A methionine lies near the middle of this binding site, on a target helix unusually rich in methionines, with leucine and aromatic side chains in the loops and strands nearby. The target is a DUF192 domain-containing protein from Methanosarcinales, or possibly one domain of it, and the binder is a helical minibinder of 66 residues.

Target sequence: MMLLKYDGTPIATHIECVTTMFRMMRGLMFRRKVPDDYAMVFVFPKPRNGSIHTLFMRFPIDVIFLNNDKIIIDIARLNPWTGYKHVRNVSYIIEMNAGVSDRYELATGTRLIFDTVATSISDQA

Starting binder sequence: DYLESLVFGGDPEFREALPALREFVAAYKRASPRQRRRARRILETALRDDPDDLDAQMFLAALEAV

Predicted starting complex, target first:
Amino acid sequence: MMLLKYDGTPIATHIECVTTMFRMMRGLMFRRKVPDDYAMVFVFPKPRNGSIHTLFMRFPIDVIFLNNDKIIIDIARLNPWTGYKHVRNVSYIIEMNAGVSDRYELATGTRLIFDTVATSISDQA
Amino acid sequence: DYLESLVFGGDPEFREALPALREFVAAYKRASPRQRRRARRILETALRDDPDDLDAQMFLAALEAV
Repeated sequence: MMLLKYDGTPIATHIECVTTMFRMMRGLMFRRKVPDDYAMVFVFPKPRNGSIHTLFMRFPIDVIFLNNDKIIIDIARLNPWTGYKHVRNVSYIIEMNAGVSDRYELATGTRLIFDTVATSISDQA
Repeated sequence: DYLESLVFGGDPEFREALPALREFVAAYKRASPRQRRRARRILETALRDDPDDLDAQMFLAALEAV
């Protein structure tokens, strides 16, 4: 599974999709580091408010907030312990190493491509 | 135990939160006074922004064990 920019450019190749309360609450807390091509993707079954904090984080992150169409609606860079961001009407949140959003020129309005179907078995209608 | 009581009797999904709550409390106990104040402030801000934020509710409730 890969995270791609709208033009097919690979952004991350090590994807961890989280859909359970435990995994969402834990996030990346306590991890010493993640690979340069890593992304954690939070999947919400319906749009909701999304809040991210960096308590107990050990490295800075880029946080990407997406709507249901997988279009970026907000971006933040958060440092450990001091970071907090709240965004409304979020369908996905993506956490990566700080700097990735600059490297790939990610901005609001950018569409991303990724598949979460294999990890969303509890979302059956 | 107090943390178990926070998740006991609720939606079974809440019981999956218990390991995260235990990790958080353990880390909070090792944190400096400044870090502890910061943690409370951020969680309180999250609840102010969204009173239905279950994560923030559960983390703040868990800190009463400390």

That methionine is M25. At the outset, binder helices 2 and 4 meet it and its neighbour M21, and helix 2 also reaches the target's F22, R26, M29, F30, L55 and F56. Helix 3 runs past target L55, W81, Y84 and H86. Each step makes one mutation in the parent, the best design so far. All structures and outcomes here come from computational prediction, not from experiment.

## Step 1: D55M

D55M, in binder helix 4, is predicted to improve binding. The aspartate lies against target M25, whereas the methionine contacts both M24 and M25. A flexible nonpolar chain probably suits these greasy neighbours better than a carboxylate, which is costly to strip of water. This design becomes the parent.

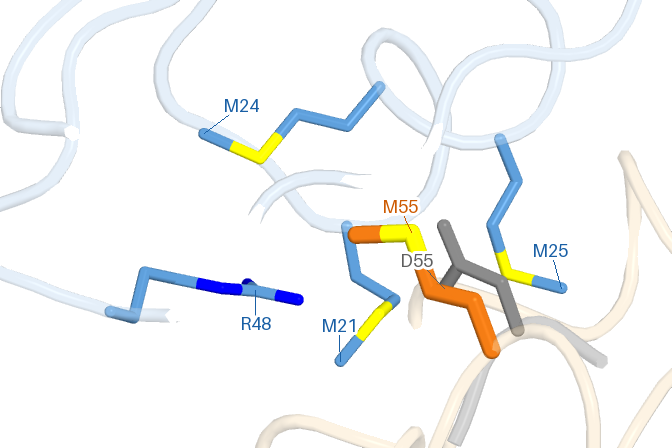
D55M beside target M21, M24, M25 and R48, with the old side chain gray, the new one orange and target residues blue. Dashes in these pictures mark polar contacts in a single prediction; the description keeps to bonds found in a majority of the models.

## Step 2: A39N

With A39N, in helix 3, predicted affinity is much lower. The alanine rests on target L55, and the asparagine reaches F56 as well. The added contact likely comes at the price of crowding a polar amide against hydrophobic side chains. The parent keeps A39.

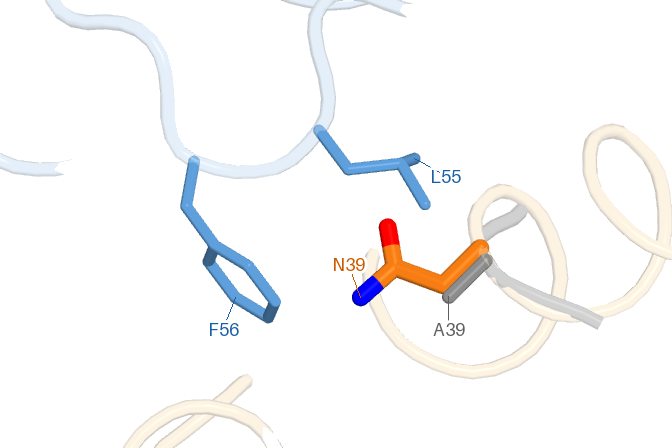
A39N with target L55 and F56.

## Step 3: A46G

A46G, further along helix 3, ranks lower and is dropped. The alanine's contact with target Y84 gives way to a backbone hydrogen bond to H86. Nearby contacts shift too: binder D49 leaves H86, D50 meets it, I42 reaches W81 and D53 hydrogen-bonds to S51. These gains apparently cannot offset losing a methyl group that both touches the tyrosine and favors a helix.

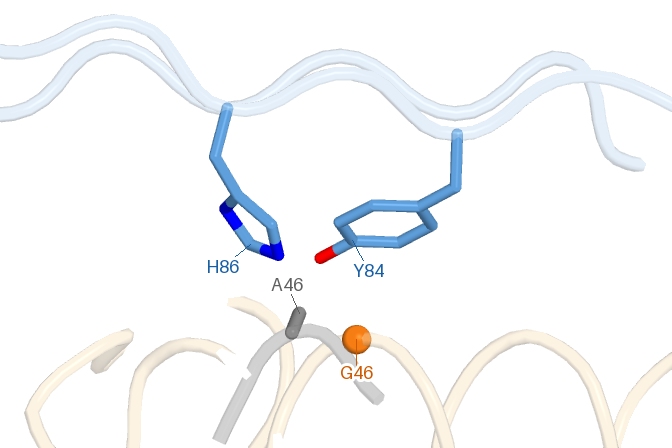
A46G with target Y84 and H86.

## Step 4: D50V

D50V, in the loop after helix 3, underperforms in silico. The aspartate hydrogen-bonds to target N49, while the valine can only lean against it. A polar partner seems to suit this amide better, and D50 stays.

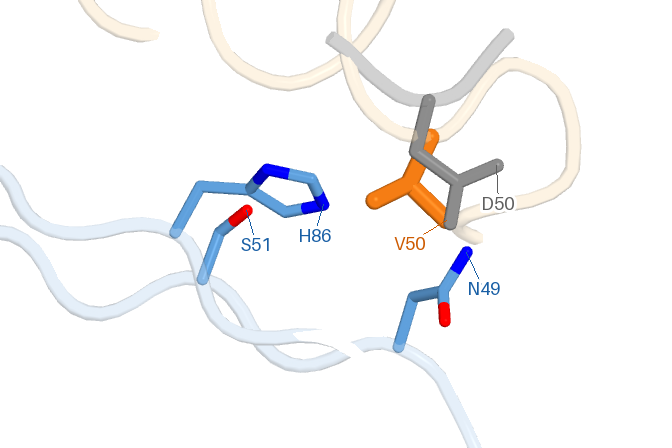
D50V near target N49, S51 and H86.

## Step 5: A27L

A27L, in helix 2, is predicted to diminish binding sharply. Leucine touches target F30 and F56, just as alanine does, but binder P19 and A20 lose F22, and L21 loses M25. Instead, E13 and A17 meet F22, and F59 meets M29. The larger side chain appears to push the helix out of place, and it is not retained.

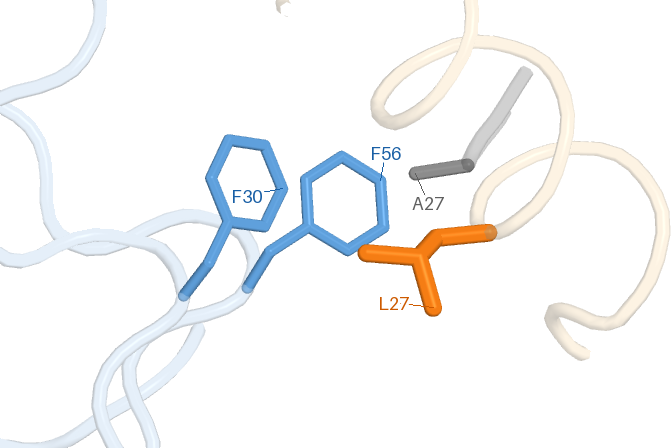
A27L with target F30 and F56.

## Step 6: D49E

The helix 3 mutation D49E ranks far below the parent and is discarded. Aspartate hydrogen-bonds to target Y84 and lies against Y84 and H86, whereas glutamate only grazes them. Binder T45 also loses Y84, though D50 gains H86 and D53 bonds to S51. Since the charge is unchanged, the extra methylene presumably misplaces the carboxylate.

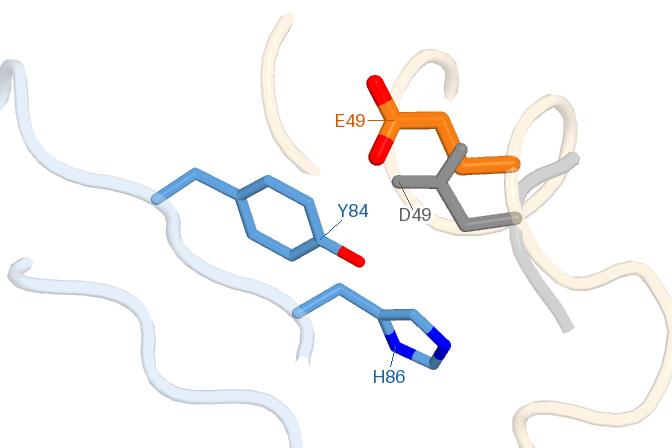
D49E with target Y84 and H86.

## Step 7: Q35F

Q35F, early in helix 3, is predicted to impair binding severely. Glutamine sits against target W81, but phenylalanine hardly reaches it. Aromatic rings need the right geometry to stack, and the flexible glutamine may adapt more easily. Q35 remains.

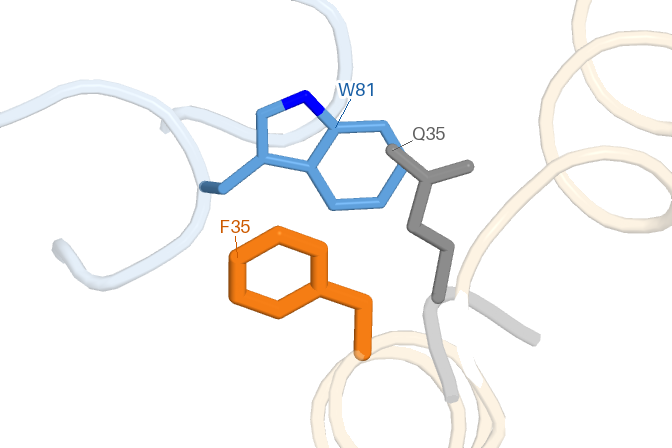
Q35F beside target W81.

## Step 8: I42D

I42D, midway along helix 3, underperforms badly in silico and is set aside. The isoleucine contacts target H53 and L55. With aspartate, the model cannot place the binder reliably, so new contacts cannot be described. A charge buried beside the leucine is a plausible cause.

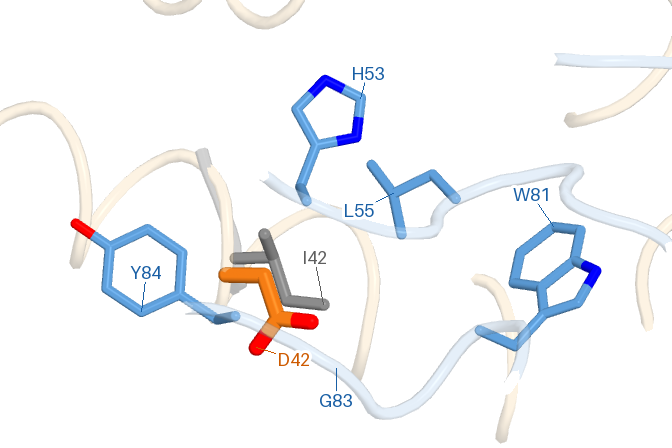
I42D among target H53, L55, W81, G83 and Y84.

## Step 9: E16L

Predicted affinity is lower with E16L, in helix 2. The glutamate merely brushes target T20, M21 and F22, while the leucine settles on F22. Some distance away, binder D49 stops packing against Y84, which may hint at a small shift of the binder. The local contacts do not explain the decline, and E16 is kept.

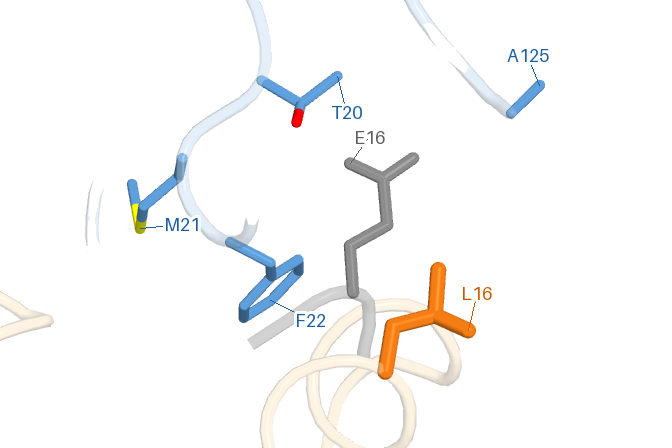
E16L near target T20, M21 and F22.

## Step 10: F14I

F14I, also in helix 2, outperforms the parent in silico. The phenylalanine presses on target M21, and the smaller isoleucine scarcely touches it. Removing the ring might let the helices sit more comfortably, but the contacts alone do not account for the gain. The parent now carries D55M+F14I.

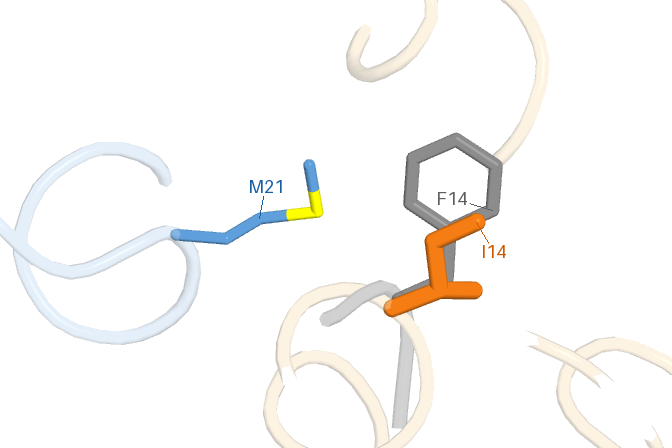
F14I beside target M21.

## Step 11: A20K

A20K, in helix 2, ranks much lower. The alanine nestles against target F22 and M25, and the lysine variant has no dependable modelled position. A long, positive side chain probably fits poorly in this nonpolar spot, close to target R26. The alanine stays.

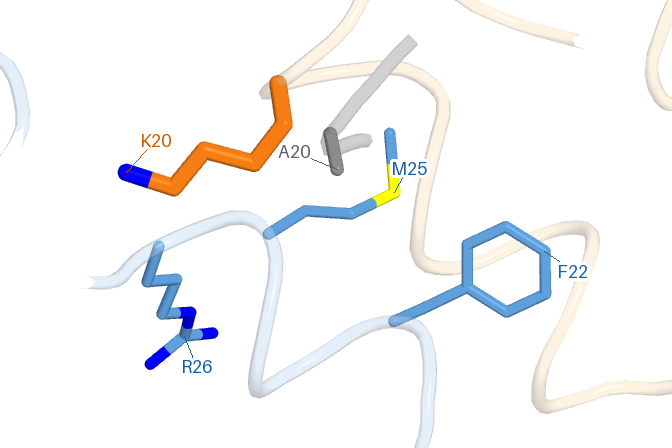
A20K with target F22, M25 and R26.

## Step 12: P19G

P19G, one position earlier, is predicted to impair binding greatly and is rejected. The proline ring lies on target F22, while glycine keeps no consistent contact, and binder A20 loses M25. Proline likely supplies both a surface for the aromatic ring and a backbone constraint that positions its neighbour.

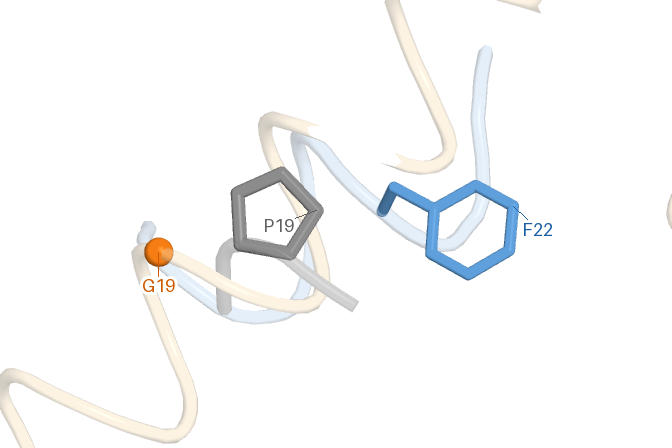
P19G beside target F22.

## Step 13: A27E

With A27E, predicted affinity falls far below the parent's. Glutamate retains alanine's contacts with target F30 and F56, but binder F24 loses M29 as L43 gains L55. Charge may add a penalty, yet the similar result with leucine points to limited room. A27 is preserved.

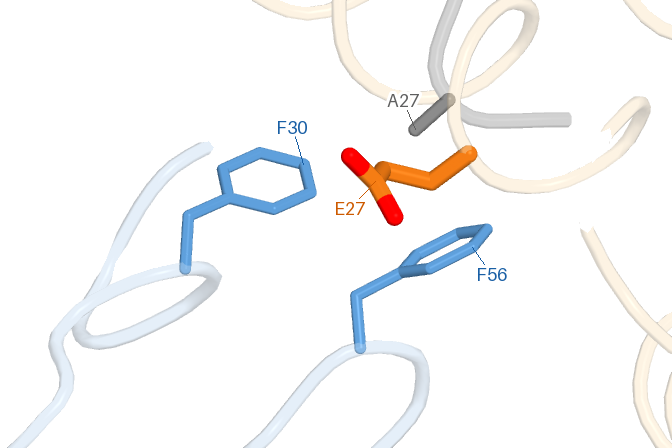
A27E with target F30 and F56.

## Step 14: E16A

E16A ranks about level with the parent, which is left unchanged. Glutamate skims target T20 and F22, and alanine skims only F22. The glutamate thus seems to contribute little, suggesting that the earlier decline arose from adding leucine rather than removing the acid.

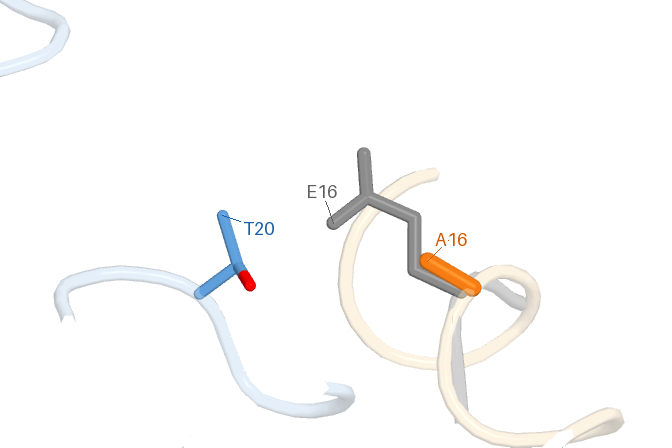
E16A near target T20.

## Step 15: P19I

P19I underperforms by a wide margin in silico. Unlike proline, isoleucine holds no stable contact with the target. Binder A20 loses F22, A17 moves from M21 and M25 to F22, and E13 and L43 pick up F22 and L55, respectively. Together with the glycine result, this suggests a need for proline's shape that hydrophobicity cannot meet. P19 remains.

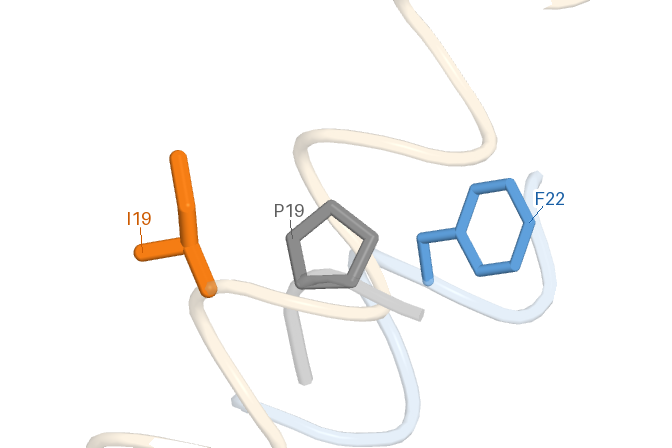
P19I beside target F22.

## Step 16: I42T

I42T is predicted to boost binding and is carried forward. Isoleucine and threonine both contact target L55, so the contacts offer no clear explanation. Threonine is smaller and more polar but, unlike aspartate, stays neutral and keeps a branched shape with a methyl group. That may suit the border between L55 and the more polar H53 and Y84.

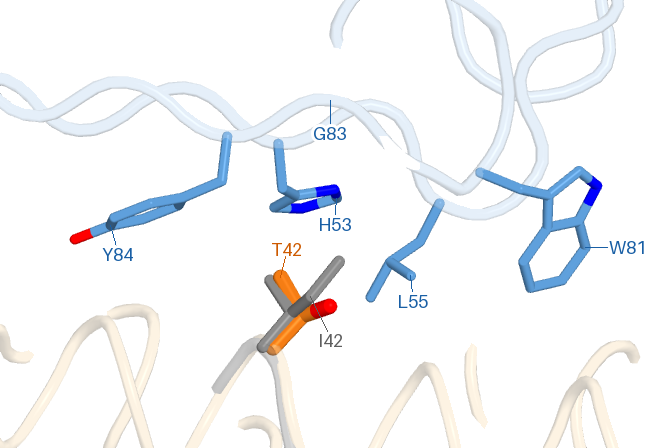
I42T among target H53, L55, W81, G83 and Y84.

## Step 17: A39R

A39R ranks far lower and is not adopted. Alanine fits against target L55, whereas the arginine variant yields no trustworthy arrangement of the complex. As with asparagine, a larger polar side chain seems hard to accommodate here.

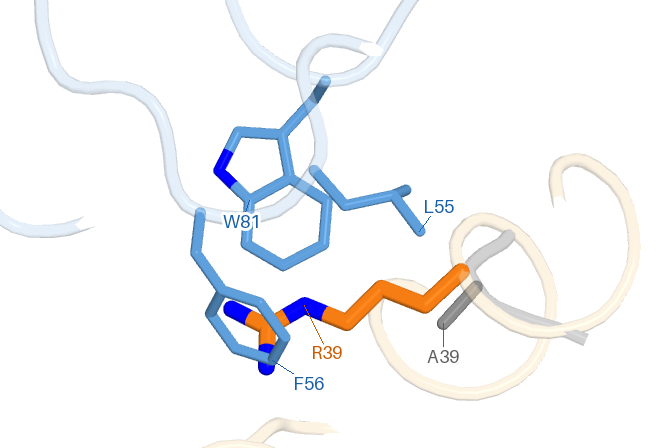
A39R, laid onto the parent's pose, with target L55, F56 and W81.

## Step 18: M58R

M58R, in helix 4, is predicted to diminish binding substantially. The methionine lies across target M21 and M25, but arginine forms no lasting contact. Its charged tip probably prefers water to this nonpolar patch. The parent keeps M58.

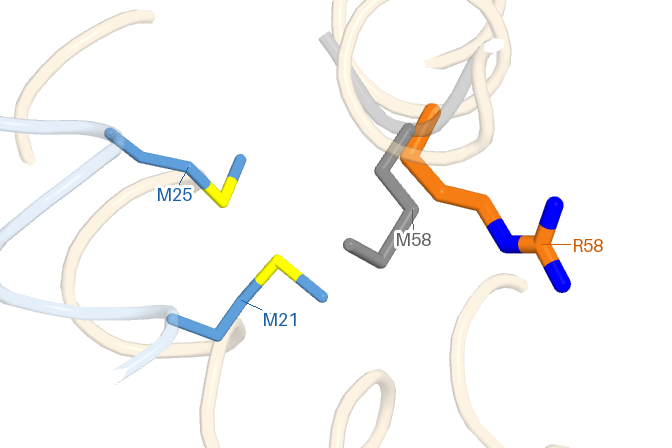
M58R with target M21 and M25.

## The resulting design

The best design carries D55M+F14I+I42T. It ranks far above the starting binder, and its interface is predicted with confidence.

Final binder sequence: DYLESLVFGGDPEIREALPALREFVAAYKRASPRQRRRARRTLETALRDDPDDLMAQMFLAALEAV

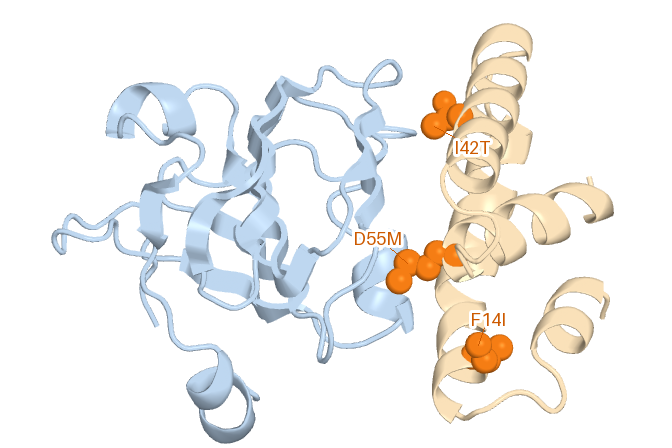
The final complex, with the target pale blue, the binder pale orange and the side chains changed by D55M+F14I+I42T as orange spheres.

## What the target asks of a binder

The predictions favor flexible, nonpolar side chains against the target's M21, M24 and M25, supplied by binder M55 and M58. At nearby position 14 they prefer isoleucine to phenylalanine, for reasons that remain unclear. Binder A17, L21 and F59 also cover M25, F24 spans M29, L55 and F56, and E23 forms a salt bridge with R26, although no step tests these residues.

Where the helices approach the target closely, compact residues fare best: binder P19 on F22, A20 on F22 and M25, A27 on F30 and F56, A39 on L55, and A46 on Y84. Neutral threonine is the preferred residue tried at position 42, beside target L55. Toward the edge, the predictions favor binder Q35 against W81, and the short aspartates D49 and D50 as hydrogen-bond partners for Y84 and N49. Position 16 tolerates alanine, but leucine less well.

The changes that the predictions disfavor are charge against the hydrophobic patches, extra bulk at positions 20, 27 and 39, glycine at 46, replacement of P19, a phenyl ring at 35, and a longer acid at 49 or a nonpolar residue at 50. On this target, a side chain that fits the available space appears to matter more than one that adds contacts.